Designing a minibinder against a bacterial anti-sigma factor antagonist

The surface that this binder covered, on a bacterial anti-sigma factor antagonist, was a patch of helices and loops, rich in nonpolar side chains interspersed with serines and a few charged residues. All structures and binding outcomes described here came from computation, with no experimental measurements behind them.

The target sequence: MTKANLVIQSIREVTVVNFEDSSILDTLQIQTIGDALYDLVDNRNCRKLILDFSKVRFLSSSALGMLITLRKKAAAIKGELTICSMRDDLRKVFTISRLDKLFNFYKNEEEALNAFGVIGI

The starting minibinder, 66 residues long: SIFNMTKQELIEFFAIYGLLAFLIANGFSPDGEEDEDEDEEEYYDRLLDAIPEFNKIYEKFVAELQ

Here is the predicted structure of the unmutated complex.
């Protein structure tokens, strides 16, 4: 099995995911990432997730589909999915498609953690 | 400028801006023509269904650059 290039950390009940690839464009890459993230929700009951895009410069449409699916899975277990550190040009894709209504965006990981009530780390 | 772009840079450019153009052309912009009766879940299901359509266009673009 190909391993997703992710760094996954837990802080209290919050799961923080850092994408290590600058380009998330390849179909197999996206499937591998998606399977890892779906596992967090489906099998590990992670209900508070932060997706840190600080290293990501490019996303394909398939990556957007993966994020929509992940959000639907999180919602089904009354979880919350947040995004932080996303570049402005990537944010434009979310805005034009109304995906900005499905996700909460924060400037950085610290602000996303604060929103989940994890203060003073 | 686009005149000096590598193949990889063209791919990366298309992944974002080609997608934006596709979304607008297919009625996914905030100002697009959407059915007044379409709720939020129906909208995002329709978007999710359209993503494979663009992915086919994207993969053809990538293959033709090779």
């Amino acid at each position: 099995m190909t391993k997703a290039n992710l760094v996954i950390q837990s802080i209290r009940e919050v799961t923080v995911v850092n994408f290590e690839d600058s380009s998330i464009l390849d179909t197999l890459q996206i499937q591998t990432i998606g399977d890892a993230l779906y596992d967090l929700v489906d099998n590990r009951n992670c209900r508070k997730l932060i997706l840190d895009f600080s290293k990501v410069r490019f996303l394909s449409s398939s990556a957007l589909g993966m994020l929509i699916t992940l959000r639907k899975k999180a919602a089904a277990i009354k979880g919350e999915l947040t995004i932080c550190s996303m570049r402005d040009d990537l944010r434009k894709v979310f805005t034009i498609s109304r995906l900005d209504k499905l996700f909460n965006f924060y400037k950085n990981e610290e602000e996303a953690l604060n929103a989940f009530g994890v203060i003073g780390i | 400028s686009i005149f000096n772009m590598t193949k990889q840079e063209l791919i990366e450019f298309f992944a974002i801006y080609g997608l934006l153009a596709f979304l607008i052309a297919n009625g996914f912009s905030p100002d697009g023509e959407e059915d007044e009766d379409e709720d939020e879940e129906e909208y995002y299901d329709r978007l999710l269904d359209a993503i494979p359509e663009f992915n086919k266009i994207y993969e053809k673009f990538v293959a033709e650059l090779q």

The binder's first helix lay across target Phe58, Leu90, Val93 and Ile96, and the following loop passed target Arg98. Its second helix ran from target Leu99 and Leu102, over Ile68, Leu64 and Ser61, toward Thr27. Each candidate was made from, and compared with, the parent sequence, meaning the best design up to that point.

The first candidate, E34K/E59F, was predicted to be harmless but no better. Binder Glu34 had formed a salt bridge with target Arg98, whereas lysine found no lasting partner. Binder Glu59 had hydrogen-bonded to target Thr27, which phenylalanine only grazed. Neither polar contact seemed essential, and the starting design remained the parent sequence.

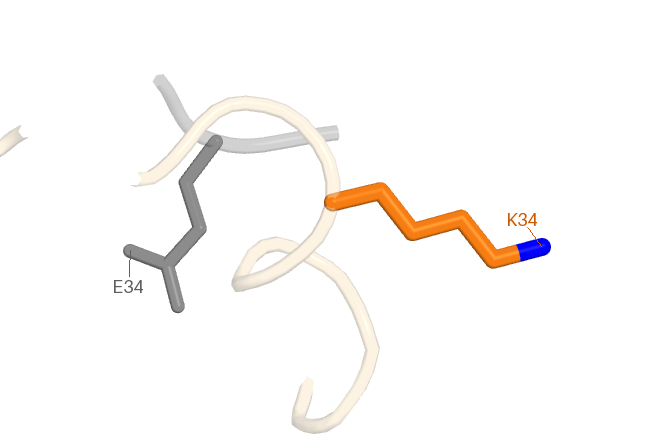
E34K, with the old binder laid onto the new pose, shows the old side chain in gray and the new in orange, with no target residue (blue in close-ups) near enough to draw. The close-ups each come from a single predicted structure, whose polar contacts are dashed; the text goes by what most predictions agree on, which may be fewer bonds.

L20A/F28W was predicted to impair binding and was dropped. Binder Leu20 had rested against target Val93 and Ile96, while binder Phe28 skimmed Ile96 and Ser97. The candidate could not be placed reliably, so its contacts were unknown. Alanine may have left a nonpolar patch uncovered, although the bulky tryptophan could also have been responsible.

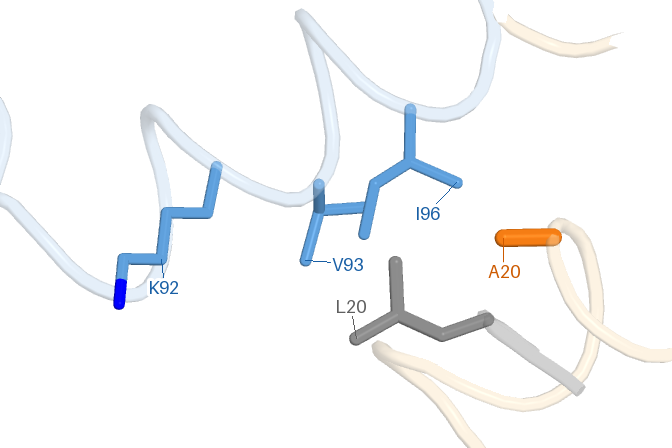
L20A beside target Lys92, Val93 and Ile96.

Predicted binding held level with E12L/I16V/Y43F, so the parent sequence stayed. Binder Leu12 lost glutamate's hydrogen bond to target Ser23 but touched Leu25 as well as Phe58. Binder Val16 still reached target Phe58 and Leu90, and binder Phe43 stayed against Ser97 and Arg98 without tyrosine's bond to the Ser97 backbone. Elsewhere, new backbone hydrogen bonds to target Arg98 may have offset losses that included a salt bridge to target Lys72.

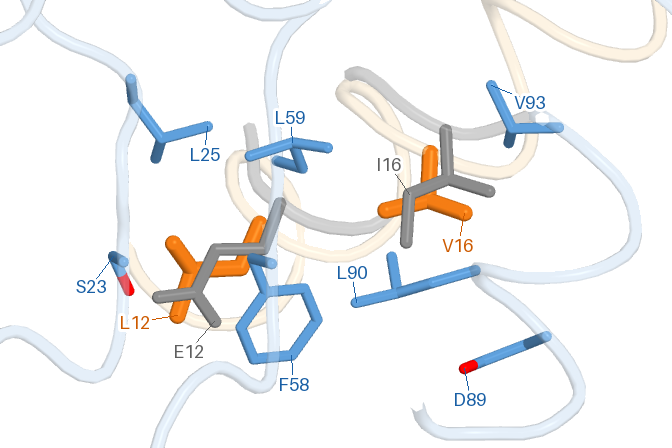
I16V and E12L among target residues including Ser23, Leu25, Phe58 and Leu90.

E34P/I51L/E59Q was predicted to be neutral and was not kept. Proline gave up the salt bridge to target Arg98, and glutamine the hydrogen bond to target Thr27. Binder Leu51 preserved isoleucine's packing against target Ser61 and Leu64 and added a hydrogen bond from its backbone to Ser61. Gains and losses may have cancelled, or each may have mattered little.

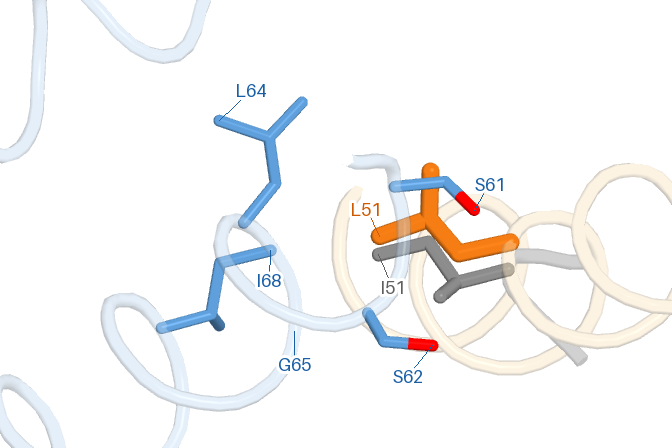
I51L facing target Ser61, Ser62, Leu64, Gly65 and Ile68.

The pair F28D/I51V was predicted to be harmful and was discarded. No dependable bound structure emerged. Valine might have been too short to fill the space isoleucine occupied against target Ser61 and Leu64, or aspartate might have brought an unwelcome charge near target Ile96.

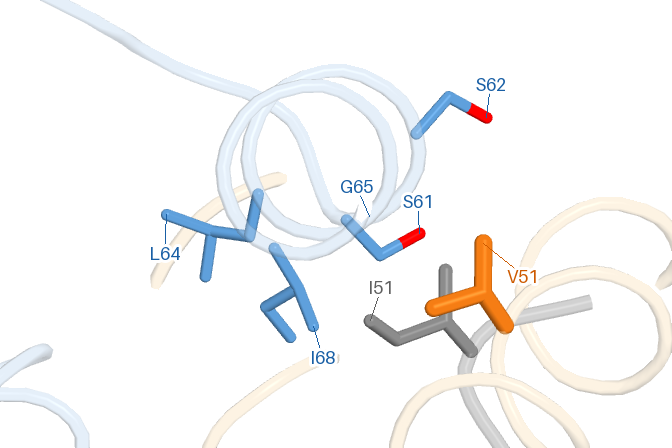
I51V with target Ser61, Leu64 and their helical neighbors.

I51D/Y58F was predicted to impair binding severely, leaving no trustworthy pose and no reason to keep it. Binder Tyr58 had only brushed target Leu25, and removing its hydroxyl was a modest change. The likelier culprit was aspartate, because burying a charge where isoleucine had met target Ser61 and Leu64 would be costly.

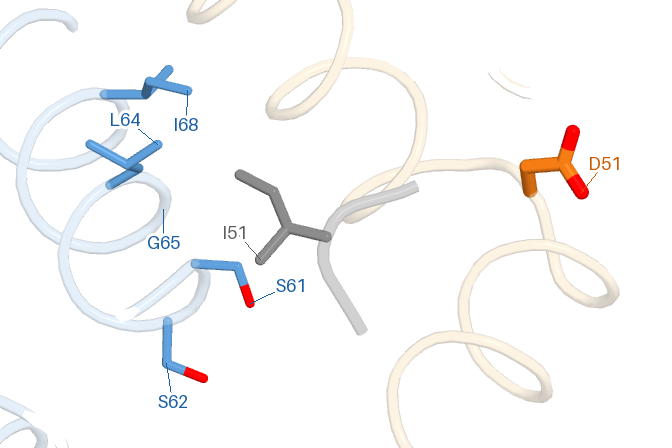
I51D, laid onto the earlier design's pose, near target Ser61, Leu64 and Ile68.

For Q8Y/E12I/F54D, the predicted harm was large, and the candidate was rejected. In the parent sequence, binder Gln8 had grazed target Leu25, Glu12 had engaged target Ser23 and Phe58, and Phe54 had leaned on target Ser61. Trading that aromatic ring for a charge was a plausible cause, but the new complex was too uncertain to read, and the mutations were not separated.

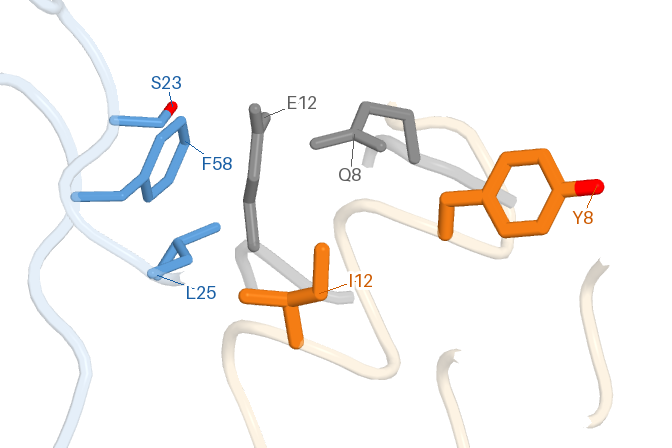
E12I and Q8Y next to target Ser23, Leu25 and Phe58.

E40D/Y44F was predicted to be harmless, without displacing the parent sequence. Binder Asp40 formed a salt bridge with target Lys101, which glutamate had scarcely reached. Binder Phe44 lost tyrosine's hydrogen bond to the target Arg98 backbone but still lay against Arg98, Leu99 and Leu102, suggesting that the ring could serve without its hydroxyl.

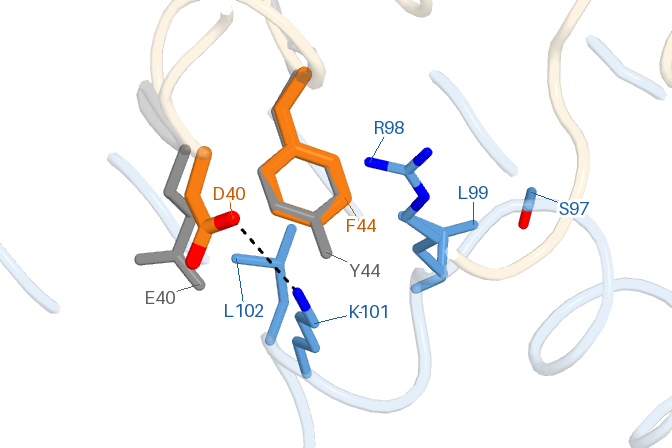
Y44F and E40D beside target Arg98, Leu99, Lys101 and Leu102.

L20M/I51L was predicted to improve binding and became the parent sequence. Binder Met20 retained leucine's contacts with target Val93 and Ile96 and extended to Lys92. Binder Leu51 again packed against target Ser61 and Leu64 and added its backbone hydrogen bond to Ser61. Methionine's longer, flexible side chain may have suited this helix surface, but I51L had previously appeared only alongside other mutations, so neither could claim sole credit.

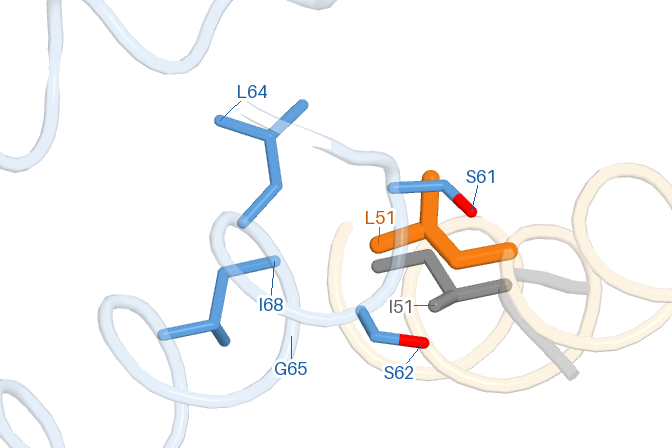
I51L against the target helix bearing Ser61, Leu64 and Ile68.

G32S/Y44F left predicted binding about where it was and was set aside. Binder Ser32 hydrogen-bonded to target Arg98, which glycine had hardly contacted. Binder Phe44 once more lost the bond to that arginine's backbone while holding its packing on target Arg98, Leu99 and Leu102. The hydroxyl again looked dispensable, though both tests had supplied a new polar contact elsewhere.

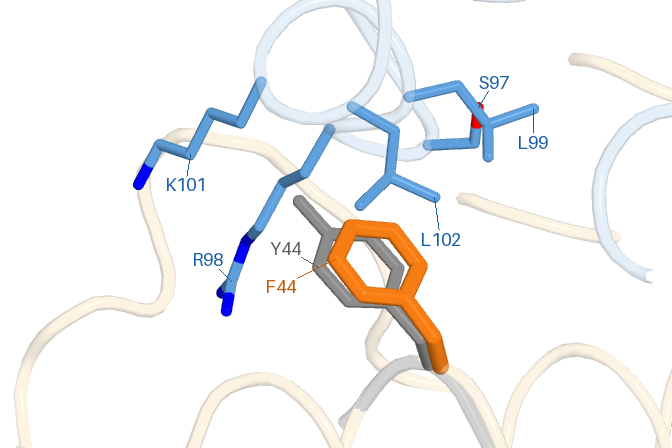
Y44F with target Ser97, Arg98, Leu99 and Leu102.

F28Y/L51H was predicted to be very harmful and went no further. The binder had no reliable placement. Its Phe28 had been marginal at target Ile96, whereas Leu51 had sat directly on target Ser61 and Leu64. A polar ring probably fitted poorly there, consistent with the earlier aspartate candidate.

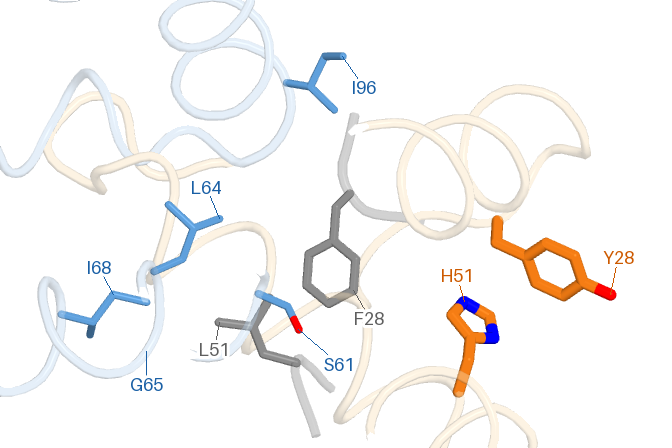
L51H and F28Y, laid onto the earlier design's pose, near target Ser61, Leu64 and Ile96.

G32S/P52K was predicted to improve binding greatly, and both mutations were carried forward. Their own contacts did not explain it: binder Ser32 only grazed target Arg98, as glycine had, and neither proline nor lysine at position 52 held a contact. Elsewhere, binder Ser29 gained a backbone-to-backbone hydrogen bond with target Ile96, Ile16 reached target Val93, and Glu59 bonded to target Thr27, while Leu48 left target Gly65. Since G32S had been in a neutral candidate, a reasonable inference was that removing proline let the second helix settle more favorably.

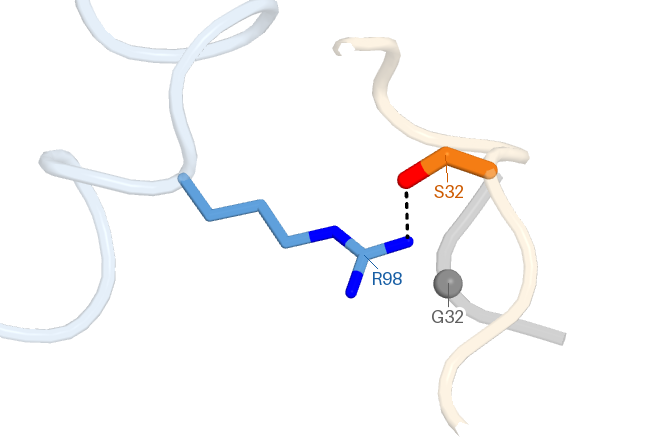
G32S near target Arg98, with the old binder laid onto the new pose.

With E12R/E40L, predicted binding fell sharply, so the parent sequence stood. Binder Arg12 still touched target Phe58 but lost glutamate's hydrogen bond to Ser23 and its packing on Leu25. Binder Leu40 lost a faint contact with target Leu102, and binder Ile16 slipped off target Leu59 and Val93. Leucine at position 12 had been tolerated without the hydrogen bond, so arginine's size or charge, or the loss of binder Glu40, seemed a better explanation.

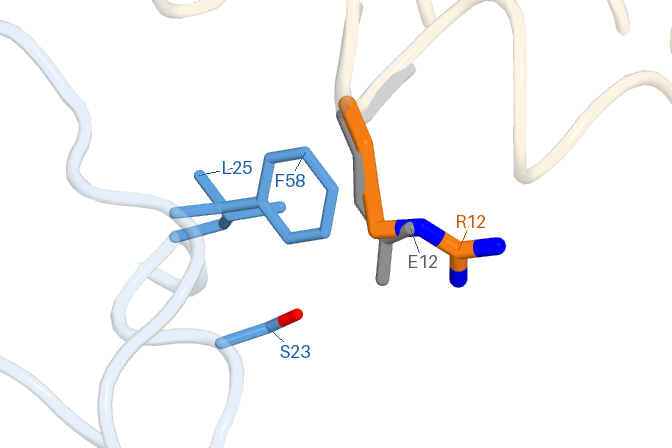
E12R beside target Ser23, Leu25 and Phe58.

L19Q/S32D was predicted to impair binding and was not retained. Binder Gln19 touched target Ser61 and Val93, as leucine had, while binder Asp32 lost serine's slight contact with target Arg98. Binder Phe54 gained packing on target Ser61, and Ile16 lost it on target Val93. Partly burying an amide may have carried a cost, but the contacts did not settle the cause.

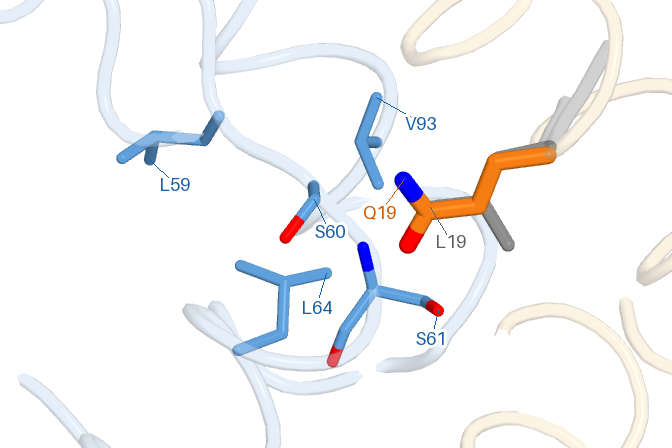
L19Q among target Ser60, Ser61, Leu64 and Val93.

I16V/F54M was predicted to be harmless, and the parent sequence was unchanged. Binder Val16 kept target Phe58 and Leu90 but no longer reached Leu59 or Val93. Binder Met54 settled against target Ser61, which phenylalanine had only skimmed in this parent. Added contacts with target Ser60, Ser61 and Leu64 may have made up for valine's shorter reach.

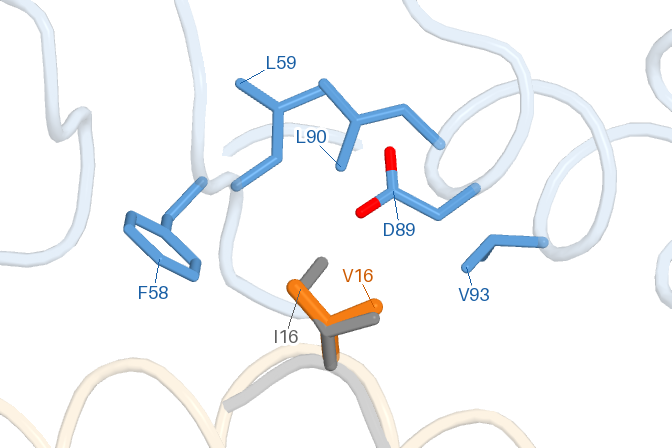
I16V facing target Phe58, Leu59, Leu90 and Val93.

L23A/F54A was predicted to be strongly harmful and was abandoned. Binder Leu23 had covered target Ile96, and binder Phe54 had lightly met target Ser61. No credible complex remained to inspect. Shortening two large nonpolar side chains could have weakened the interface, the packing between the binder's own helices, or both.

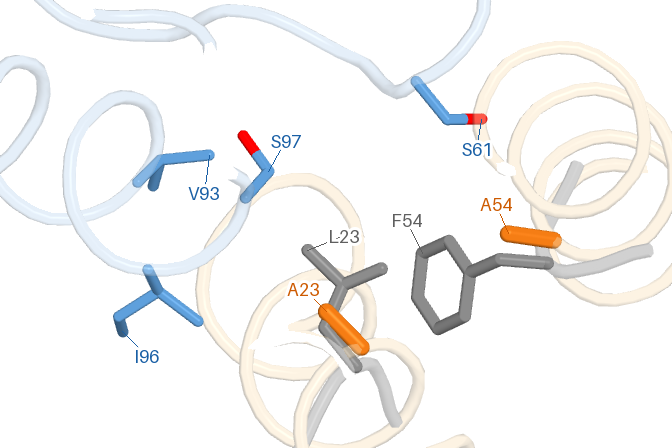
L23A and F54A with target Ser61, Val93, Ile96 and Ser97.

I16V/L19T/N55Y was predicted to be helpful and took over as the parent sequence. Binder Asn55 had hydrogen-bonded to target Ser62. Tyrosine instead lay over target Ser60 and Ser62 and hydrogen-bonded to the backbones of Leu25 and Thr27 and to the Thr27 side chain, while its own backbone bonded to target Ser61. The smaller binder residues both lost target Val93, with Val16 keeping target Phe58 and Leu90, and Thr19 keeping target Ser61. Tyrosine's reach into the target loop was the most plausible source of the gain, although it was never tested alone.

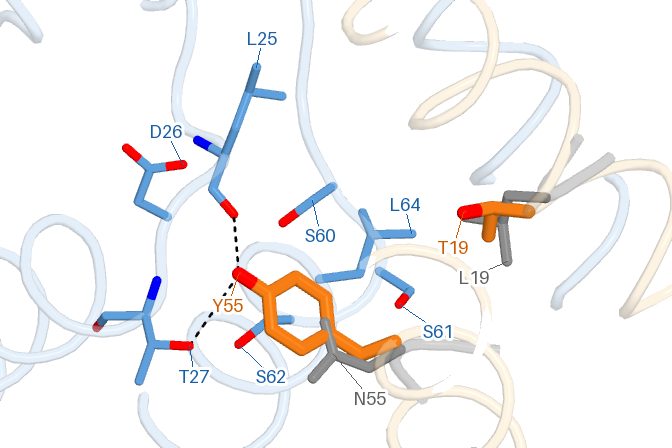
N55Y and L19T near target Leu25, Thr27, Ser60, Ser61 and Ser62.

L48Q/K56A made little predicted difference and was not adopted. Binder Leu48 had rested on target Gly65 and Ile68. Glutamine stayed on Ile68 and hydrogen-bonded to target Thr69, Lys72 and the Gly65 backbone, perhaps just repaying the cost of taking its amide out of water. Binder position 56 had no persistent target contact before or after.

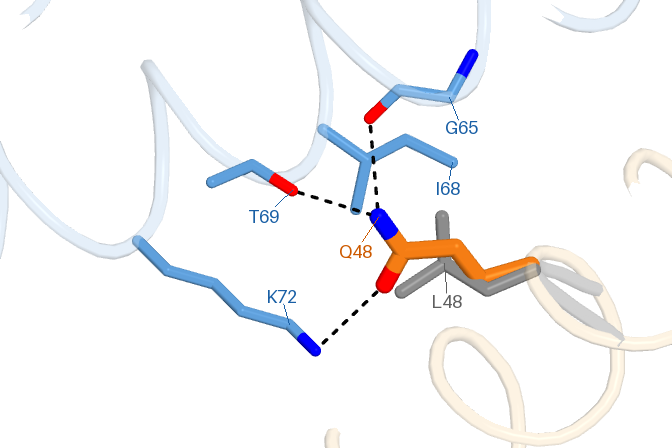
L48Q beside target Gly65, Ile68, Thr69 and Lys72.

The best design overall therefore carried I16V/L19T/L20M/G32S/I51L/P52K/N55Y. It was predicted to bind far better than the starting design, and its interface was modelled with confidence.

Its sequence: SIFNMTKQELIEFFAVYGTMAFLIANGFSPDSEEDEDEDEEEYYDRLLDALKEFYKIYEKFVAELQ

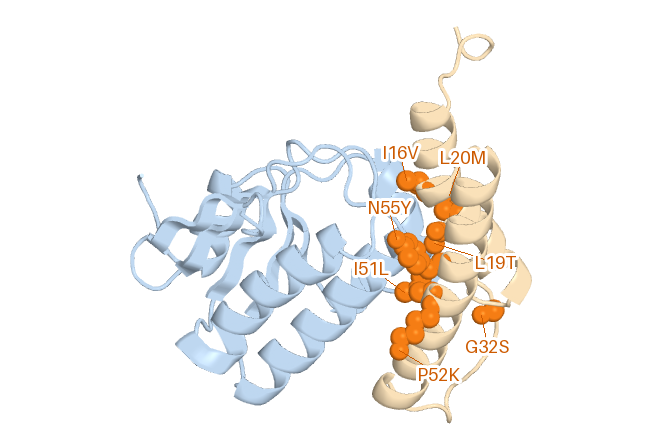
The whole final complex, with the target in pale blue, the binder in pale orange and the side chains that differ from the start as orange spheres.

Taken together, the predictions favored a binder that covered the target's nonpolar patches with matching side chains: valine or isoleucine at position 16 on target Phe58 and Leu90, methionine at 20 on target Val93 and Ile96, and leucine at 51 on target Ser61 and Leu64. Aromatic rings at binder positions 43 and 44 covered target Ser97 through Leu99, apparently with little need for their hydroxyls. The favored design also had tyrosine at 55 to reach the target's Leu25 to Thr27 loop, and lysine in place of proline at 52.

The predictions disfavored candidates with aspartate, histidine or valine at binder position 51, alanine at 20 or 23, aspartate or alanine at 54, arginine at 12, or glutamine at 19, although each of these came with another mutation. Salt bridges at the rim came and went with little predicted effect, so the computed preference appeared to be for well-filled nonpolar packing, an uninterrupted second helix and hydrogen bonds to the neighboring target loops.